# Reading a nanobody interface on an archaeal tRNA-binding domain

The target is a tRNA-binding domain-containing protein from Candidatus Micrarchaeota, possibly just one domain of it. The site consists mostly of strand residues, with neighbouring loops and part of a helix. All structures and outcomes here are computed, so experiments might tell a different story.

Target sequence: MATLEDFQKLDLRVGKVIDVQDADTKKPMYVLKIDFGELGIKQAIAGIKPFYTEEEILNKKFIFVVNIEPKKIANVLSECMILAASFNDKEKVVILQPEKDIEIGSKVS

Starting nanobody: EVQLVESGGGLVQTGDSLRLSCAASGSISSINYMAWFRQAPGKQRELVARVKIDGSTYYADFAKVRFTISRDTAKQTVYLQMSSLRPEDTAVYYCAVSEPLDFYWGQGTQVTVSS

Numbering runs sequentially along each chain, without an antibody scheme. Every edit is in the binder, and each round is compared with the parent sequence, the best design up to that point.

## CDR1 and CDR3 along the target's strands

Where does N32K land relative to the parent sequence? Below it in predicted binding. The binder's N32, in CDR1, rests against target Q21. The longer, charged lysine may fit poorly there, but the variant has no reliable pose to check.

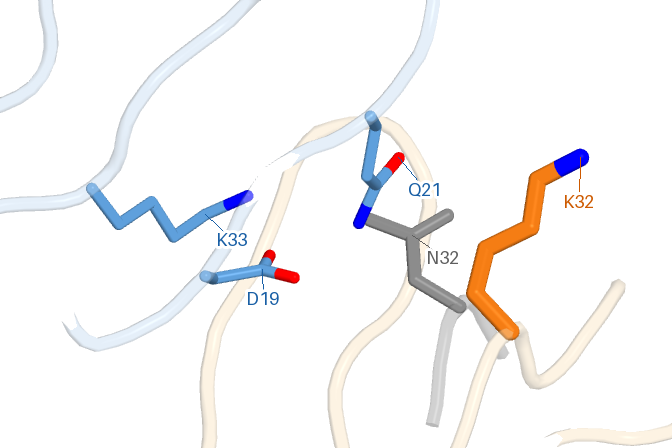
N32K near target D19, Q21 and K33, with the old side chain gray, the new one orange and target residues blue. Throughout, dashed lines are the polar contacts of just the one model drawn; the description keeps to bonds found in a majority of the models.

Is Y33W/S98F worth pursuing? No, it is predicted to bind far worse. Binder Y33 lies against target I18 and D19 and hydrogen-bonds to the I18 backbone, while S98 in CDR3 hydrogen-bonds to D19. Both edits replace a hydroxyl with bulk, which could explain why no dependable pose emerges.

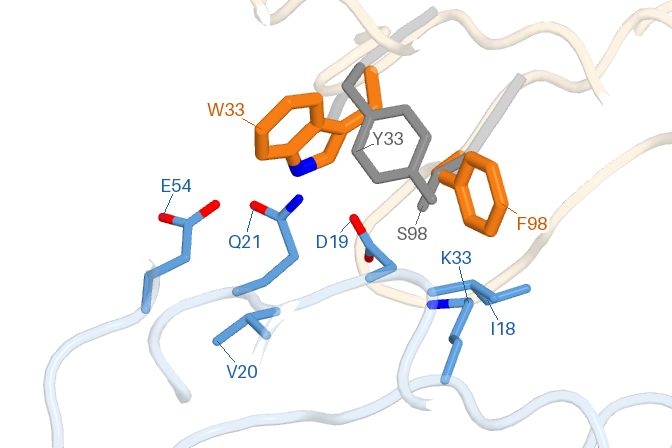
Y33W/S98F with target I18, D19, Q21 and K33.

What is the consequence of D102N/F103D? Greatly reduced binding, as modelled, with an uncertain pose. In CDR3, D102 only grazes target K33, whereas F103 nestles against I18, K33 and I41. Putting a charge on that largely hydrophobic patch is the likelier problem, though the edits come together.

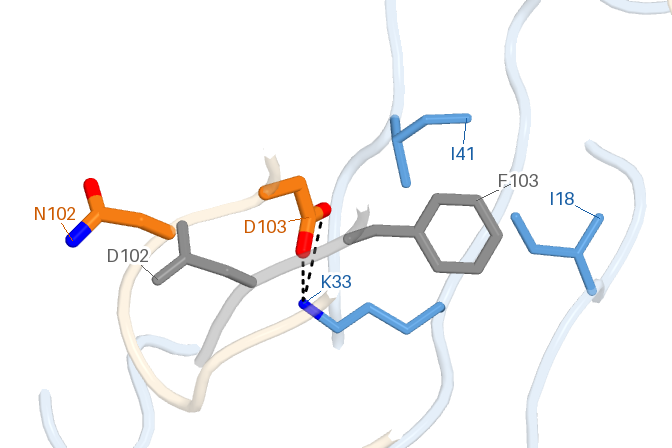
D102N/F103D with target I18, K33 and I41.

Does Y33R/P100K make a weaker binder? No, a much stronger one by prediction, and it becomes the parent sequence. R33 gives up tyrosine's I18 contacts but forms salt bridges with target D19 and E54, bonds to the V20 backbone and lies against Q21. In CDR3, where proline hardly met the target, K100 adds a backbone hydrogen bond to Q21. Arginine's reach and charge seem suited to this acidic spot, but either edit may contribute.

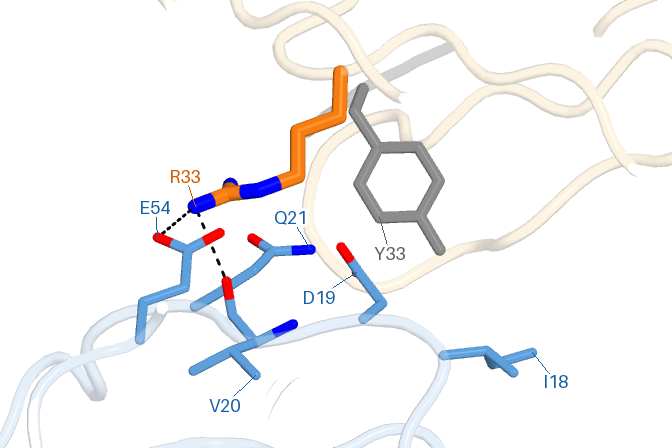
Y33R with target I18, D19, V20, Q21 and E54.

## Around target D19 and E54

Is R33L/R50K harmful or helpful? Very harmful to the computed complex, which has no trustworthy pose. Leucine cannot make the polar bonds of binder R33. In CDR2, R50 pairs with target E54 and touches L58; lysine keeps the charge but may miss that geometry.

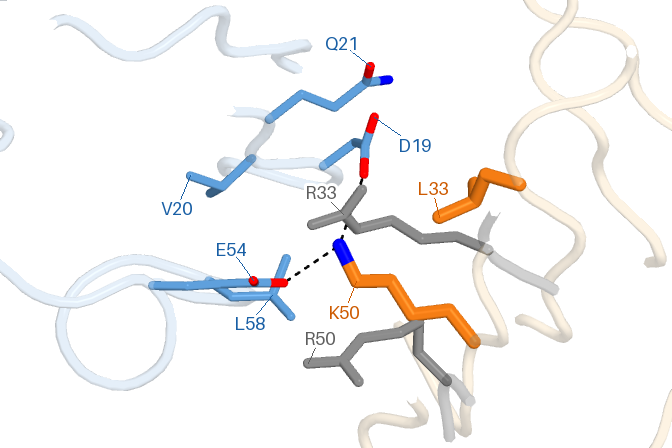
R33L/R50K with target D19, V20, Q21, E54 and L58.

Is I31D predicted to strengthen or weaken binding? To strengthen it, so the edit is kept. Neither residue at this CDR1 position holds a steady target contact. Nearby, binder R33 gains a hydrogen bond to Q21, loses its bonds to V20 and E54, and approaches the like charge of target K33. These shifts do not clearly explain the gain.

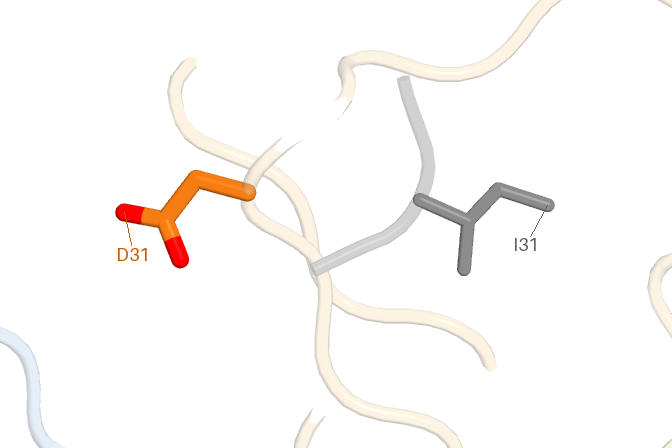
I31D, with the old binder laid onto the new pose and no target residue close enough to draw.

## CDR3 and the neighbouring CDR1

Where does E99Q/L101S rank against the parent sequence? Above it in predicted binding, and both edits carry forward. Q99 retains glutamate's backbone hydrogen bond to target K33. L101 only brushed target Q43 and N75, but S101 bonds to Q43 through its backbone. Binder K100 gains bonds to target D22 and K33, and R33 regains the V20 backbone. Perhaps shedding a charge and an underused hydrophobic group helps the loop settle.

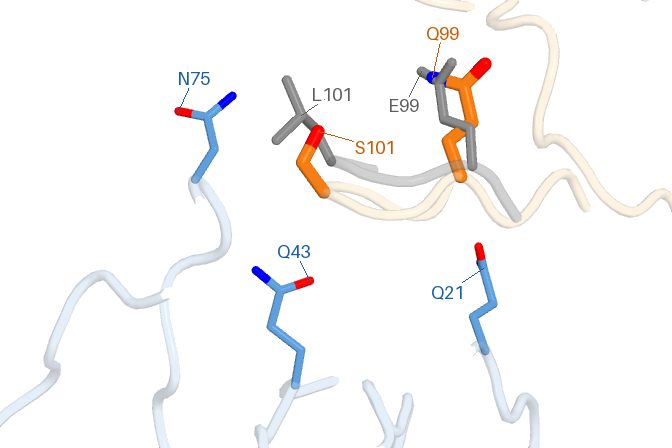
E99Q/L101S with target Q21, Q43 and N75.

Does R33W/S101D merit pursuing? No, its expected binding is far poorer, and its pose is unresolved. Tryptophan probably cannot mimic binder R33, which lies along target D19 and Q21 while bonding to the V20 backbone. Aspartate also adds a charge where S101 meets target Q43, so the cause is ambiguous.

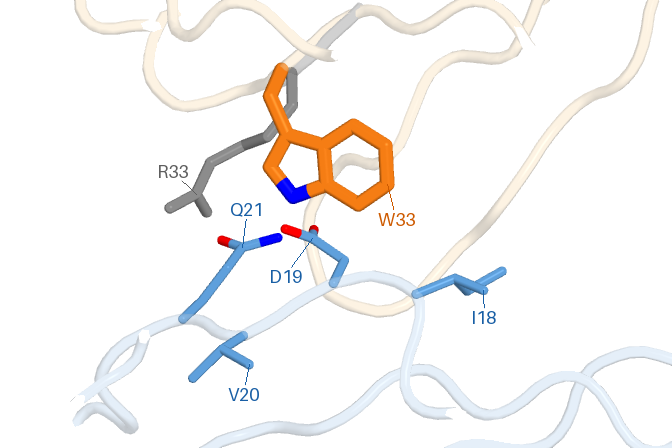
R33W, laid onto the earlier design's pose, with target I18, D19, V20 and Q21.

What does F103N do to binding? It sharply reduces it in the model. Asparagine touches and hydrogen-bonds to target K33, and binder D102 adds a backbone bond there, but the ring's contacts with I18 and I41 vanish. This lone edit suggests that extra hydrogen bonds cannot replace hydrophobic packing here.

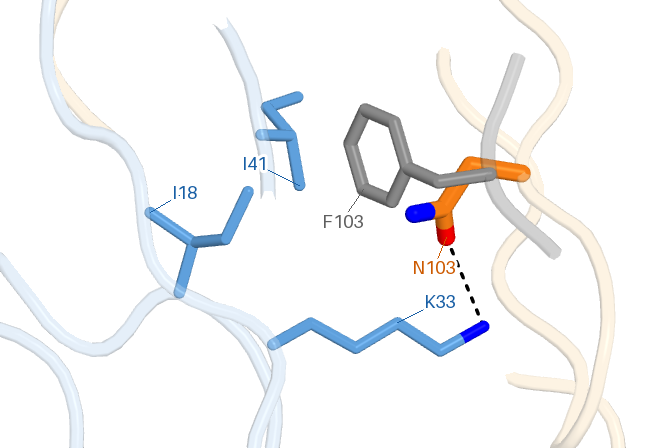
F103N with target I18, K33 and I41.

Does S101K/D102L weaken the binder? No, predicted binding is about unchanged, and the parent sequence stays. K101 preserves the backbone bond to target Q43 and reaches N75. L102, like aspartate, merely skims target K33 and Q43. Binder K100 gains contact with V31 as F103 loses contact with target K33. Backbone bonds and glancing contacts apparently leave room for quite different side chains.

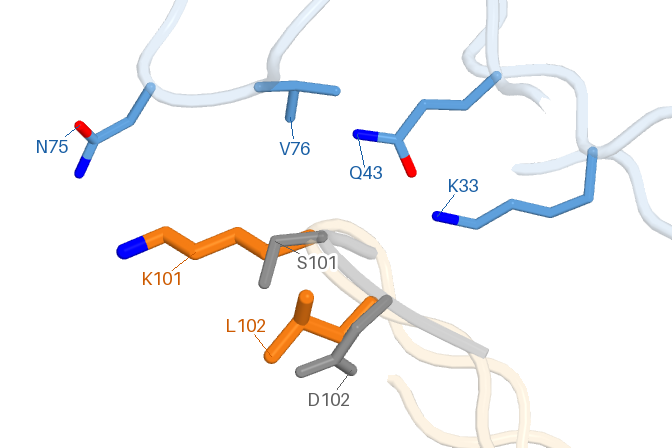
S101K/D102L with target K33, Q43, N75 and V76.

## CDR2 beside target E54, L58 and N59

Does D31T/Y58V harm or help the complex? It is predicted to harm it greatly. Binder Y58 spans target L58 and N59 and hydrogen-bonds to N59; the short valine reaches only L58. T31 lacks even aspartate's faint touch on Q21, and bonds to target V20 and D22 disappear. Losing N59 is a plausible cause, though not an isolated one.

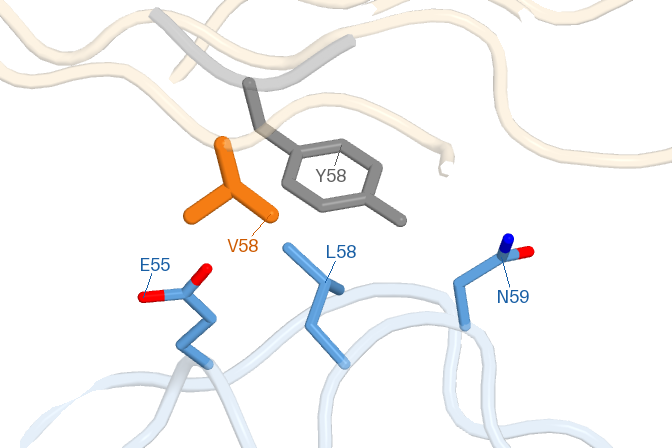
Y58V with target E55, L58 and N59.

Is R50E/F103G expected to strengthen or weaken binding? To weaken it severely, with no credible pose. Glutamate puts a negative charge where binder R50 paired with target E54, and glycine strips the ring from I18 and I41. Either could be enough.

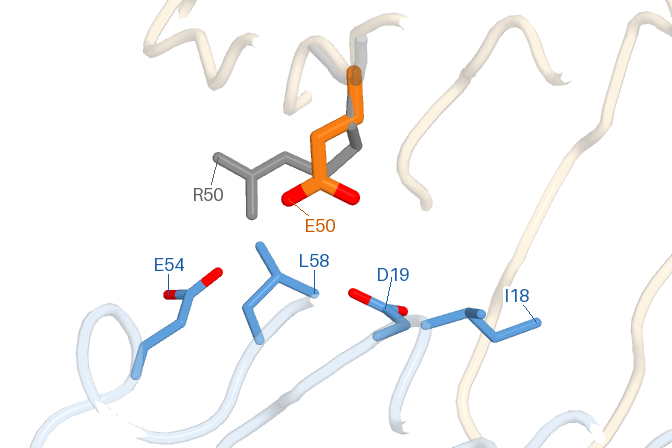
R50E, laid onto the earlier design's pose, with target I18, D19, E54 and L58.

## The CDR loops around target D19 to D22

Where does D31I/R33Y fall relative to the parent sequence? Far below it, by prediction. Both edits restore starting residues. I31 makes no steady contact, and Y33 touches target D19 and bonds to the I18 backbone instead of V20. Binder K100 also loses its bond to D22. The edited CDR3 evidently does not make up for these reversions.

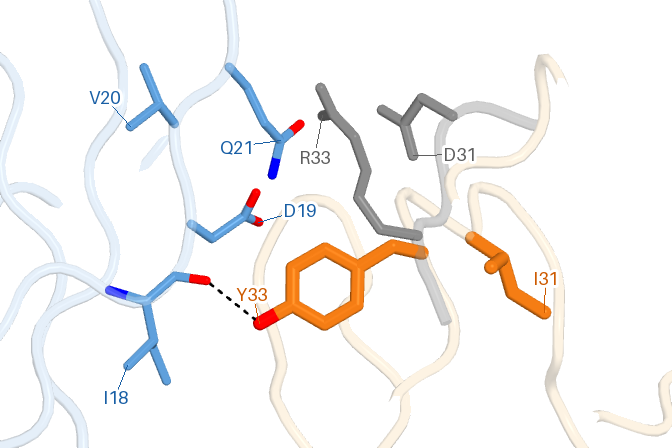
D31I/R33Y with target I18, D19, V20 and Q21.

Is R33K/D102E worth taking forward? No, it is modelled to bind worse. The binder's new lysine keeps the V20 bond and forms a salt bridge with target D19, but leaves Q21. E102 remains peripheral, while binder Q99 and K100 each lose a hydrogen bond. Positive charge alone may not reproduce what arginine's broad, flat tip provides.

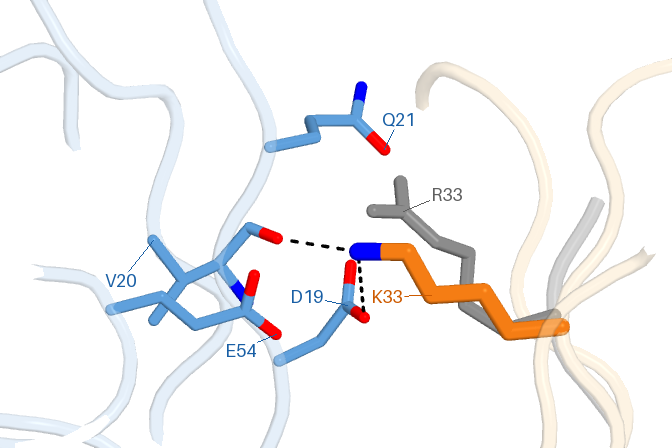
R33K with target D19, V20, Q21 and E54.

How does R33Y/Q99R affect binding? Predicted binding is reduced. Tyrosine again trades target V20 and Q21 for the I18 backbone. R99 keeps its backbone bond to target K33 and adds one to Q21. The drop is smaller than with D31I/R33Y, which could reflect retaining D31, gaining R99, or both.

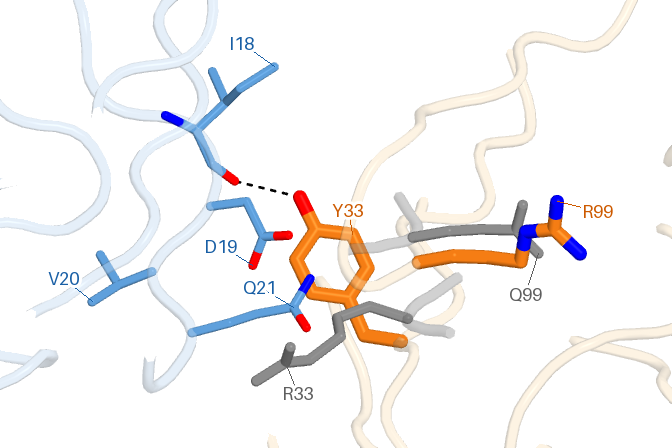
R33Y/Q99R with target I18, D19, V20 and Q21.

Does R33G/S101G give a weaker binder? Yes, a much weaker one in the prediction. G33 has no steady hold on the target, while G101 still makes the backbone bond to Q43. The missing arginine is the likelier cause, although two glycines may also loosen the loops.

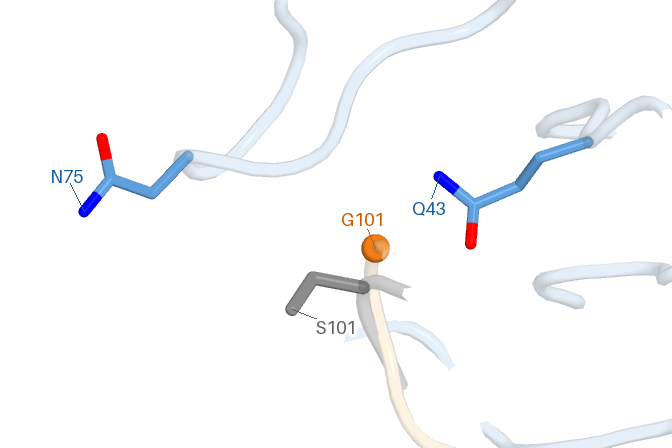
S101G with target Q43 and N75.

## The interface as a whole

The best design comes from round 7 and carries I31D/Y33R/E99Q/P100K/L101S. It is predicted to bind far better than the starting nanobody, with a confidently modelled interface.

Final sequence: EVQLVESGGGLVQTGDSLRLSCAASGSISSDNRMAWFRQAPGKQRELVARVKIDGSTYYADFAKVRFTISRDTAKQTVYLQMSSLRPEDTAVYYCAVSQKSDFYWGQGTQVTVSS

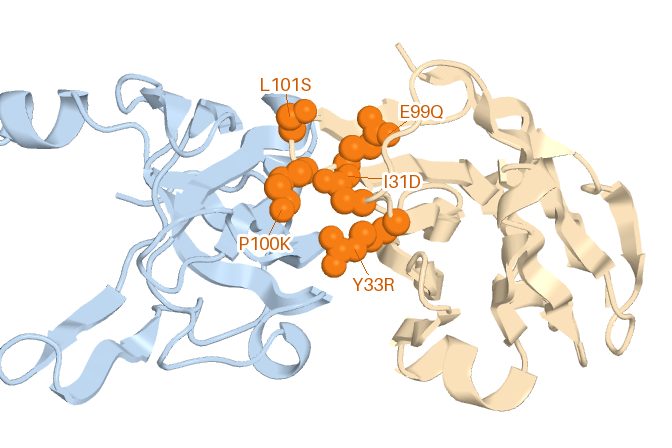
The whole final complex, with the target pale blue, the binder pale orange and side chains that differ from the start as orange spheres.

The predictions favor arginine at binder position 33, lying along target D19 and Q21 and bonding to the V20 backbone. Every variant replacing it fares worse, though each carries a second edit. They also favor a large hydrophobic side chain, F103, on target I18 and I41.

In CDR2, the favored design pairs positive R50 and K52 with target E54 and lays Y58 across L58 and N59. In CDR3, S98 bonds to target D19, while Q99, K100 and S101 bond to D22, K33 and Q43 through main-chain atoms. Positions 101 and 102 appear to allow some variety. Aspartate beats isoleucine at 31, for unclear reasons.

The binder's framework contributes too, although no round tests it: F37 meets target I18, W105 meets I41, L47 meets N59, and Q44 meets E103 and I104.

The predictions argue against a small or polar residue at binder position 103 and, in the starting design, lysine at 32. Less directly, they discourage replacing R33, placing negative charge opposite target E54, or shortening Y58.